Designing a minibinder against a bacterial PIN domain protein

How does a small helical protein cover a greasy patch ringed by negative charge? The target, a bacterial PIN domain-containing protein, presents leucines, phenylalanines and alanines among aspartates and glutamates. A binder must bury the first group without stranding the second away from water or polar partners.

Target sequence: MANDAARGTLVDSNVLIDLFTEDPTWCAWSFDRLAAAADRGPLLINHVIYAEVSVRFTRYEDLEEALGRDAFLRAELPWTAAFLAGKCFLGYRSRGGTKTSPLPDFFIGAHAAVMKLPLLTRDTARYRTYFPTVELITPES

Starting binder, 65 residues: QSERSRKFKIRLVKMFLIFARQQDFKDDEEREEIKKRAMRRIKAVKGEVSSEELEELEELLDEIN

A model of the two together, with the target as the first chain:
Amino acid sequence: MANDAARGTLVDSNVLIDLFTEDPTWCAWSFDRLAAAADRGPLLINHVIYAEVSVRFTRYEDLEEALGRDAFLRAELPWTAAFLAGKCFLGYRSRGGTKTSPLPDFFIGAHAAVMKLPLLTRDTARYRTYFPTVELITPES
Amino acid sequence: QSERSRKFKIRLVKMFLIFARQQDFKDDEEREEIKKRAMRRIKAVKGEVSSEELEELEELLDEIN
Repeated sequence: MANDAARGTLVDSNVLIDLFTEDPTWCAWSFDRLAAAADRGPLLINHVIYAEVSVRFTRYEDLEEALGRDAFLRAELPWTAAFLAGKCFLGYRSRGGTKTSPLPDFFIGAHAAVMKLPLLTRDTARYRTYFPTVELITPES
Repeated sequence: QSERSRKFKIRLVKMFLIFARQQDFKDDEEREEIKKRAMRRIKAVKGEVSSEELEELEELLDEIN
């Protein structure tokens, strides 16, 4: 029997940004759901999530200090997830999407799908459309 | 609930404090409002922190300038 007792949660950038900026609408929700997820298992981010959060910081060292070394596991995006992201982008274009390259959400959703991770996010529409098998932790769940 | 959850709540407060420390405030009123919010965040976890942890949070608060 495979042992998955400490199942991780992939954390979307909008949840982290809510906390950094103390968003007046979402900070309390994001705080509570992050704390609950941390109690259940490790919290994961990837390079795409890191890059999106980094826009809010002037110095690399400040972002590194804010995230800490032990609070978030830095997971590698699997190559199969990168391939899936490209395929989901084709679906996006076929639905009339205007972006000329895969959006960050496709990489994040694909990572969650391939690794079978719950995804903690405030945004649901694109993930529901392109990654219907991913367990989403959202304000509506 | 765990010690992991407790330490993580402290991390979340640090995340806000470090972000606030690097902001460019327009005036003293904005800075003071952010410092008030920071104090509330520290107070909210005060019952769960060690004296070393509290000192660290208060040092970060003082760096918001």

Every structure and every effect on binding described here comes from computational prediction, not measurement. Each step alters the parent, the best design so far, and its substitutions are carried forward only if it improves on that parent. Substituted residues belong to the binder, and the partners they touch belong to the target.

1. Problem: Binder Lys9 rests on target Phe31, while Arg11 hydrogen-bonds to the backbone of Glu65 and Ala66. What do Lys9Arg and Arg11Lys do? Solution: The swap is predicted to be deleterious. Arg9 adds contact with Ala35 and Lys11 pairs with Asp70, but these gains apparently cannot replace the lost backbone bonds.

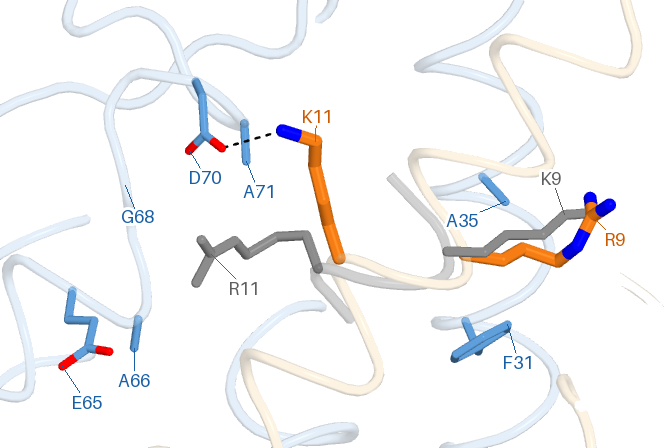
Arg11Lys and Lys9Arg near target Phe31, Glu65 and Asp70, with old side chains gray, new ones orange and the target blue. Dashes in these pictures mark polar contacts in a single prediction; only those that persist from model to model count as bonds in the text.

2. Problem: Binder Arg11 bonds to the target backbone, and Arg41, on the second helix, forms a salt bridge with Glu22. What follows from Arg11Gln and Arg41Leu? Solution: The pair is predicted to be neutral, so the parent stays. Gln11 keeps both backbone bonds, while Leu41 only grazes Glu22, suggesting that neither charge is essential.

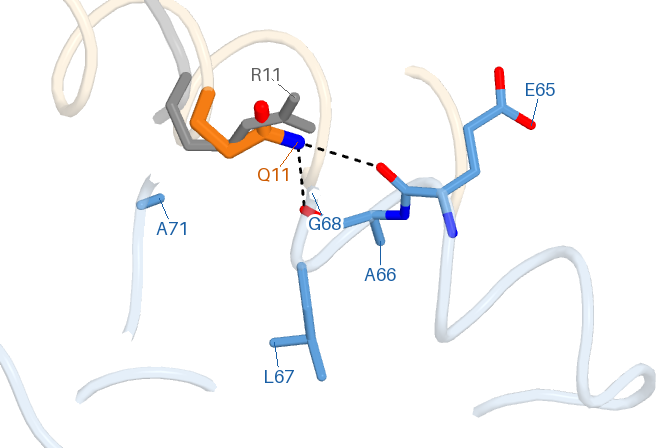
Arg11Gln beside target Glu65, Ala66 and Leu67.

3. Problem: Binder Phe19 lies against target Phe20, Thr21, Arg56 and Phe57. What if Phe19Leu accompanies Arg11Gln at the backbone-binding position? Solution: This design comes out ahead in the prediction and becomes the parent. Leu19 gives up only Thr21, and Gln11 keeps its bonds while adding packing against Ala66 and Phe72. The smaller leucine may let the helix settle differently, though neither substitution is tested alone.

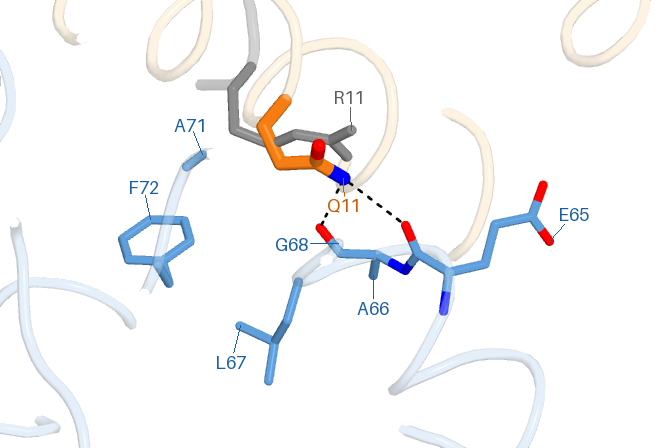
Arg11Gln among target Glu65, Ala66 and Phe72.

4. Problem: Binder Leu19 touches target Phe20, Arg56 and Phe57, and Arg37 pairs with Glu22. How do Leu19Ile and Arg37Phe fare? Solution: They are expected to hurt. Ile19 loses target Arg56, and Phe37 finds no lasting partner. Either isoleucine's different branching or the missing salt bridge could be responsible.

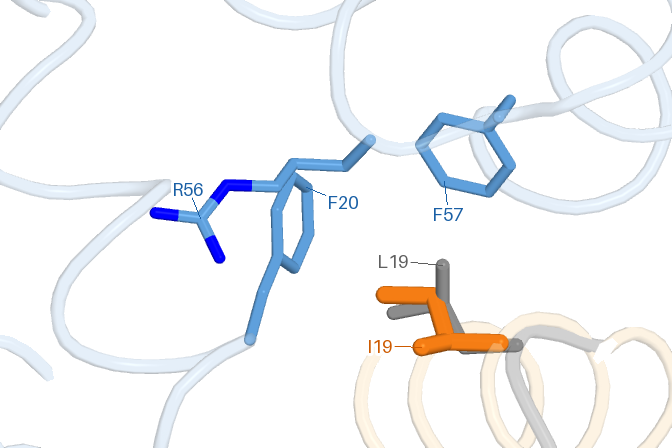
Leu19Ile with target Phe20, Arg56 and Phe57.

5. Problem: Binder Lys7 pairs with Asp70, and Phe16 leans on Glu22. What should we expect of Lys7Glu and Phe16Met? Solution: They are predicted to destabilize the complex. Met16 keeps Glu22 and reaches Phe20, but Glu7 puts a negative charge beside Asp70, and that repulsion plausibly outweighs the added packing.

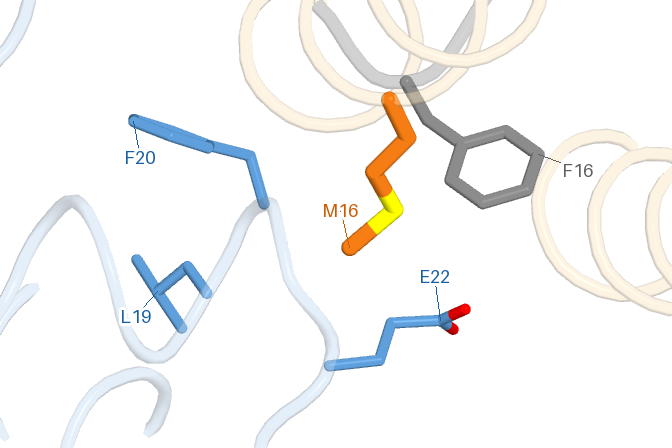
Phe16Met near target Leu19, Phe20 and Glu22.

6. Problem: Binder Gln11 holds the backbone of Glu65 and Ala66, while Phe16 contacts Glu22. What happens with Gln11Tyr and Phe16Trp? Solution: The design falls far behind in the prediction. Trp16 gains a hydrogen bond to Glu22, but Tyr11 trades the original bonds for one to the Gly68 backbone and packs only against Ala71. A rigid ring probably fits poorly where glutamine or arginine can bend.

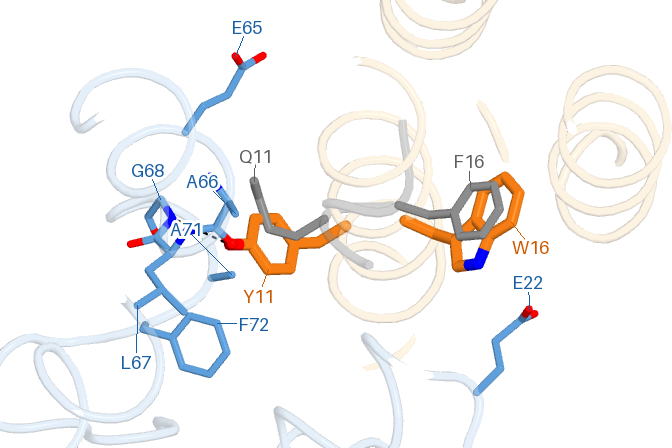
Gln11Tyr and Phe16Trp with target Glu22, Gly68 and Ala71.

7. Problem: Binder Ile18 sits among Phe57, Asp62, Glu65 and Ala66, and Arg41 pairs with Glu22. Where do Ile18Asn and Arg41Lys lead? Solution: They are predicted to be strongly deleterious. Lys41 preserves the salt bridge, but Asn18 retains only Glu65. Lost nonpolar packing at position 18 seems the likelier cause.

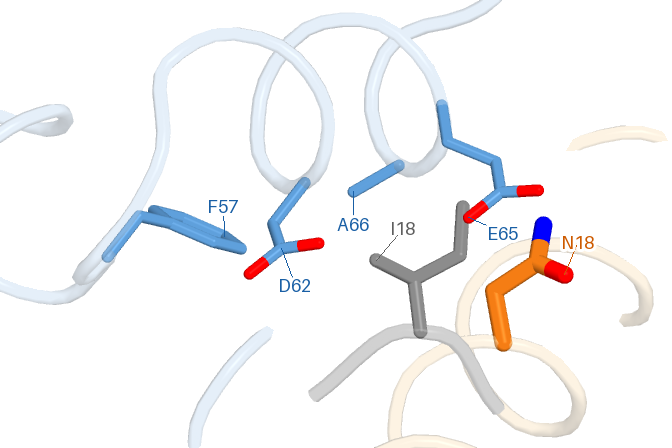
Ile18Asn among target Phe57, Asp62, Glu65 and Ala66.

8. Problem: Binder Arg21 forms salt bridges with Asp62 and Glu65, as Arg37 does with Glu22. What about Arg21Pro and Arg37His? Solution: They are expected to hurt badly. His37 hydrogen-bonds to Glu22, but Pro21 makes no persistent contact, and the salt bridges of both arginines disappear. Proline, lacking an amide hydrogen, may also distort the first helix.

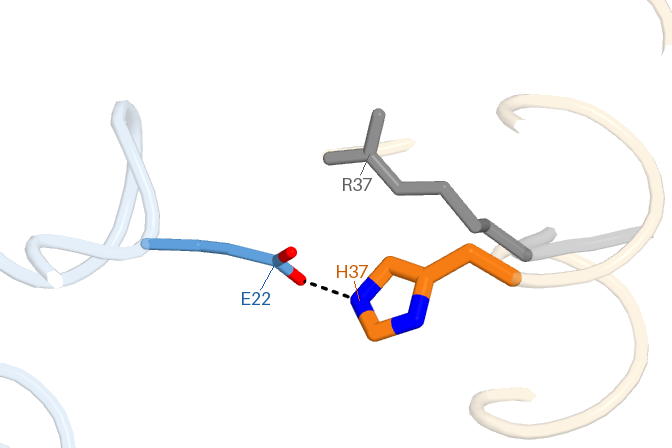
Arg37His beside target Glu22.

9. Problem: Binder Ser2, in the opening loop, hydrogen-bonds to Asp39, and Ile18 spans the patch from Phe57 to Ala66. Do Ser2Ala and Ile18Leu matter? Solution: The variant comes out behind in the prediction. Ala2 releases Asp39, and Leu18 loses Phe57 and Asp62, which suggests that shape counts at position 18 as well as hydrophobicity.

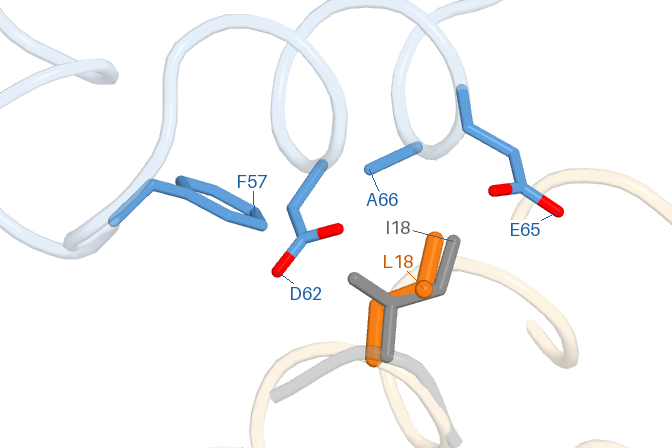
Ile18Leu with target Phe57, Asp62, Glu65 and Ala66.

10. Problem: Binder Leu12 touches target Leu19 and Phe31, while binder Glu56, on the third helix, lies near Glu65. What do Leu12Met and Glu56Arg bring? Solution: They are predicted to be beneficial, and both pass into the new parent. Met12 also reaches Phe72, and binder Arg56 turns a repulsion into a salt bridge with Glu65, which binder Arg21 relinquishes. Better packing, better charge matching or both may contribute.

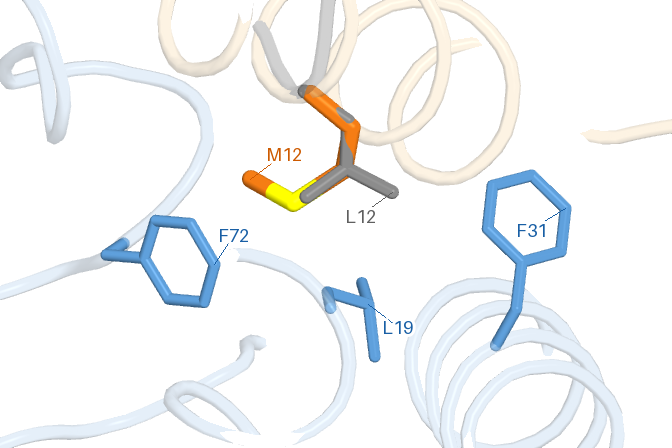
Leu12Met against target Leu19, Phe31 and Phe72.

11. Problem: Binder Ile18 and Leu19 both lean on target Phe57 and its neighbours. How do Ile18Val and Leu19Phe compare? Solution: The predicted effect is neutral, and neither is kept. Val18 retains isoleucine's partners, perhaps because both branch at the beta carbon, and Phe19 regains Thr21. Binder Ser2 loses Asp39, so gains and losses may cancel.

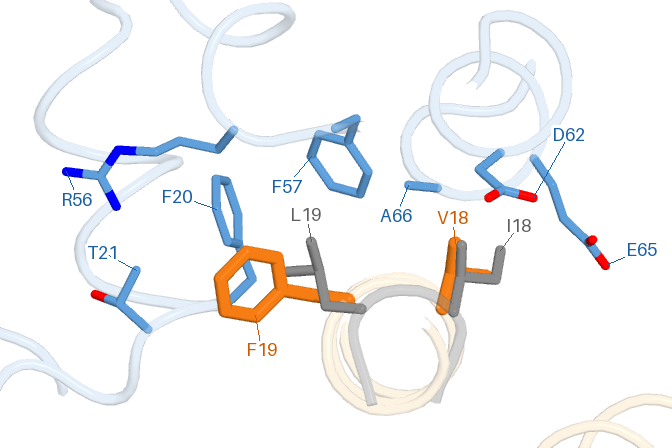
Ile18Val and Leu19Phe near target Phe20, Thr21, Phe57 and Ala66.

12. Problem: Binder Gln22 hydrogen-bonds to the backbone of target Arg56 and Thr58, and Ile18's partners include Ala66. What results from Ile18Val with Gln22His? Solution: The combination is predicted to destabilize the complex. His22 turns to Asp62, and Val18 loses Ala66. Since valine is tolerated in step 11, suspicion falls on the missing glutamine bonds.

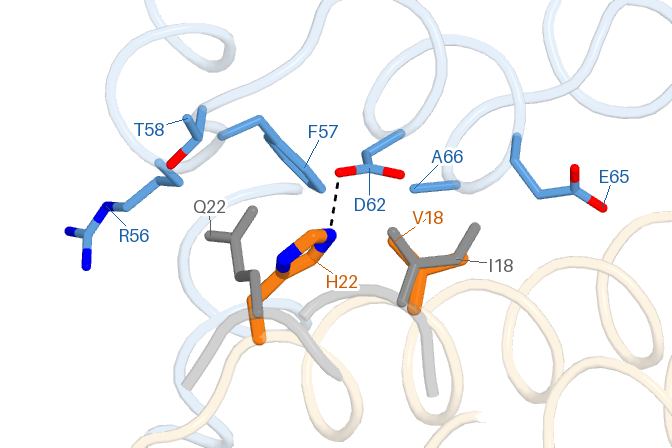
Ile18Val and Gln22His with target Arg56, Thr58, Asp62 and Ala66.

13. Problem: Binder Gln22 also bonds to the Thr58 side chain, and Arg41 pairs with Glu22. How do Gln22Phe and Arg41Ser perform? Solution: They are expected to hurt. Phe22 rests on Asp62, and Ser41 disengages. Because Arg41 appears dispensable in step 2, the ring's inability to replace glutamine's hydrogen bonds is the likelier explanation.

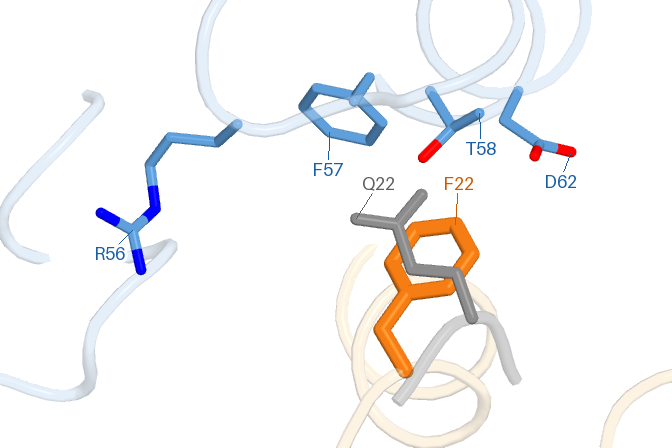
Gln22Phe near target Arg56, Thr58 and Asp62.

14. Problem: Binder Ser2 bonds to Asp39, while Ser5 just brushes Ala35, Ala38 and Asp39. What comes of Ser2His and Ser5Trp? Solution: The prediction puts this design far behind. Trp5 covers Phe31 and Ala35, but binder Met12 loses the former, binder Phe8 loses the latter, and His2 scarcely meets Asp39. The bulky indole may displace existing packing.

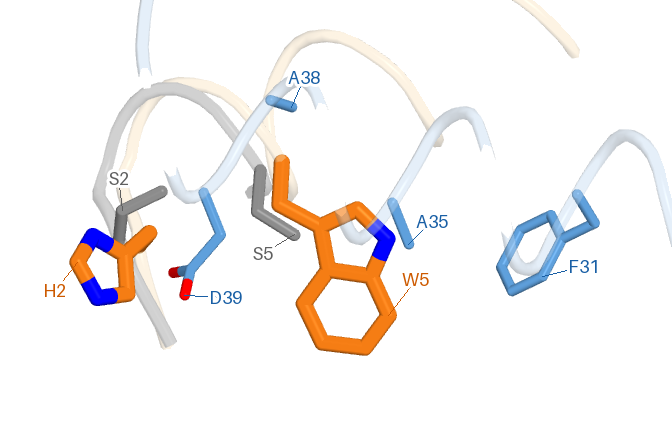
Ser5Trp and Ser2His with target Phe31, Ala35 and Asp39.

15. Problem: Binder Phe8 nestles among target Leu19, Phe31, Leu34, Ala35, Leu43 and Phe72, and Ile18 adjoins Phe57 and Glu65. What is the effect of Phe8Ile and Ile18Pro? Solution: They are predicted to destabilize the complex greatly. Ile8 touches only Leu34, Leu43 and Ala71, and Pro18 only Asp62 and Ala66. An underfilled pocket and a disrupted helix are both plausible causes.

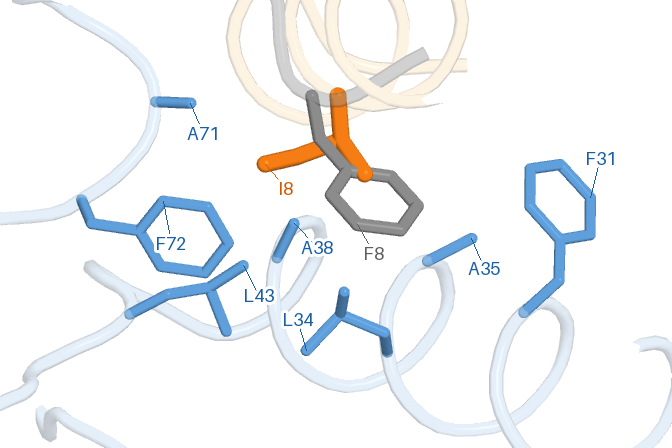
Phe8Ile among target Phe31, Leu34, Leu43 and Phe72.

16. Problem: Binder Arg4 hydrogen-bonds to the backbone of Ala38 and Gly41, and Lys14 lies along Glu65. What do Arg4Leu and Lys14Asn change? Solution: They are predicted to be deleterious. Leu4 preserves packing against Ala38, Gly41 and Pro42 but loses the bonds, while the shorter Asn14 hardly reaches Glu65. Either loss could matter.

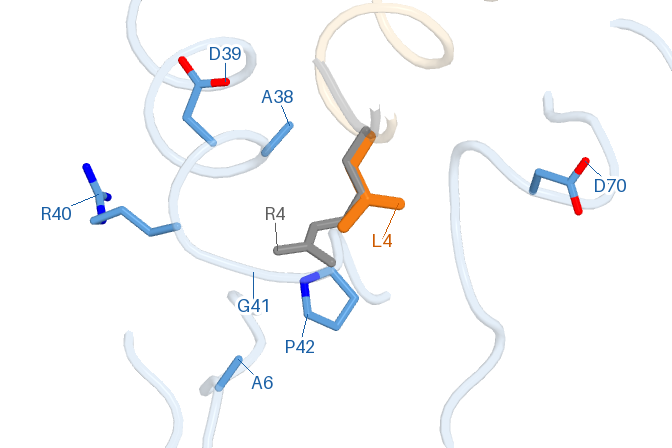
Arg4Leu beside target Ala38, Gly41 and Pro42.

17. Problem: Binder Arg4 grips the backbone at the end of a target helix, while Leu60, on the binder's third helix, skims Glu65. How do Arg4Glu and Leu60Ala turn out? Solution: They are expected to hurt severely. Glu4 only grazes Ala38, Ala60 has no regular partner, and binder Arg56 loses its bridge to Glu65. A carboxylate probably suits these backbone carbonyls poorly, and alanine may loosen the third helix.

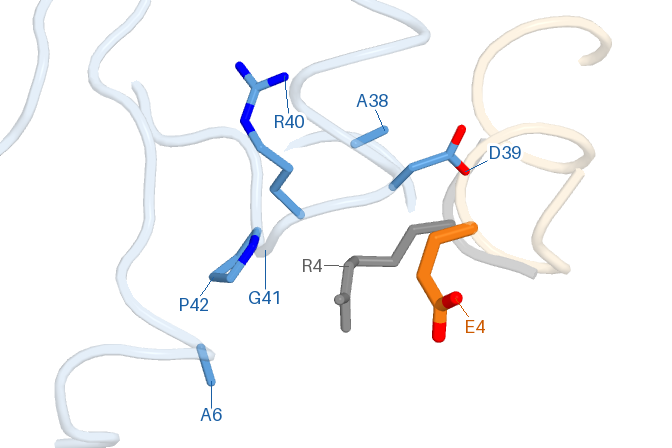
Arg4Glu near target Ala38, Asp39 and Gly41.

The best design overall comes from step 10. It carries Arg11Gln, Leu12Met, Phe19Leu and Glu56Arg, comes out ahead of the start in the prediction, and has a confidently modelled interface.

Final sequence: QSERSRKFKIQMVKMFLILARQQDFKDDEEREEIKKRAMRRIKAVKGEVSSEELERLEELLDEIN

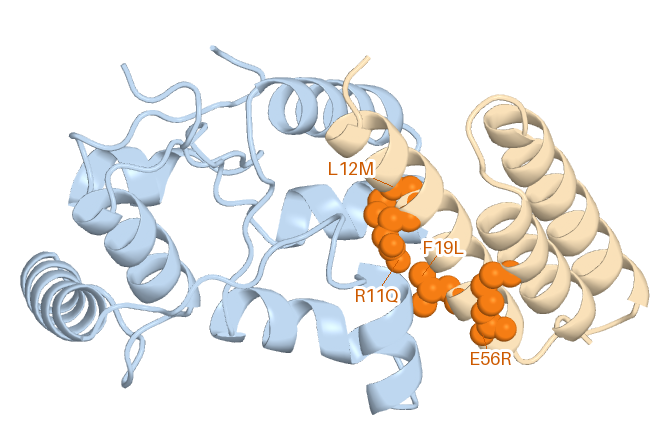
The final complex, with the target pale blue, the binder pale orange and side chains that differ from the start as orange spheres.

What, then, does this target want? Because substitutions come in pairs, preferences at single positions remain inferences. The predictions favor a nonpolar stripe along the binder's first helix: phenylalanine at 8, methionine at 12 and at the untested 15, isoleucine or perhaps valine at 18, and leucine or phenylalanine at 19. Around it they favor hydrogen-bond donors that reach the target backbone, namely arginine at 4, glutamine or arginine at 11, and glutamine at 22. Positive residues at 7, 21, 37 and 56 complement the acidic rim, while 41 appears more forgiving. The predictions disfavor acids facing that rim, proline in the first helix, bulky rings at 5 or 11, and new contacts bought at the cost of the backbone hydrogen bonds from 4, 11 and 22.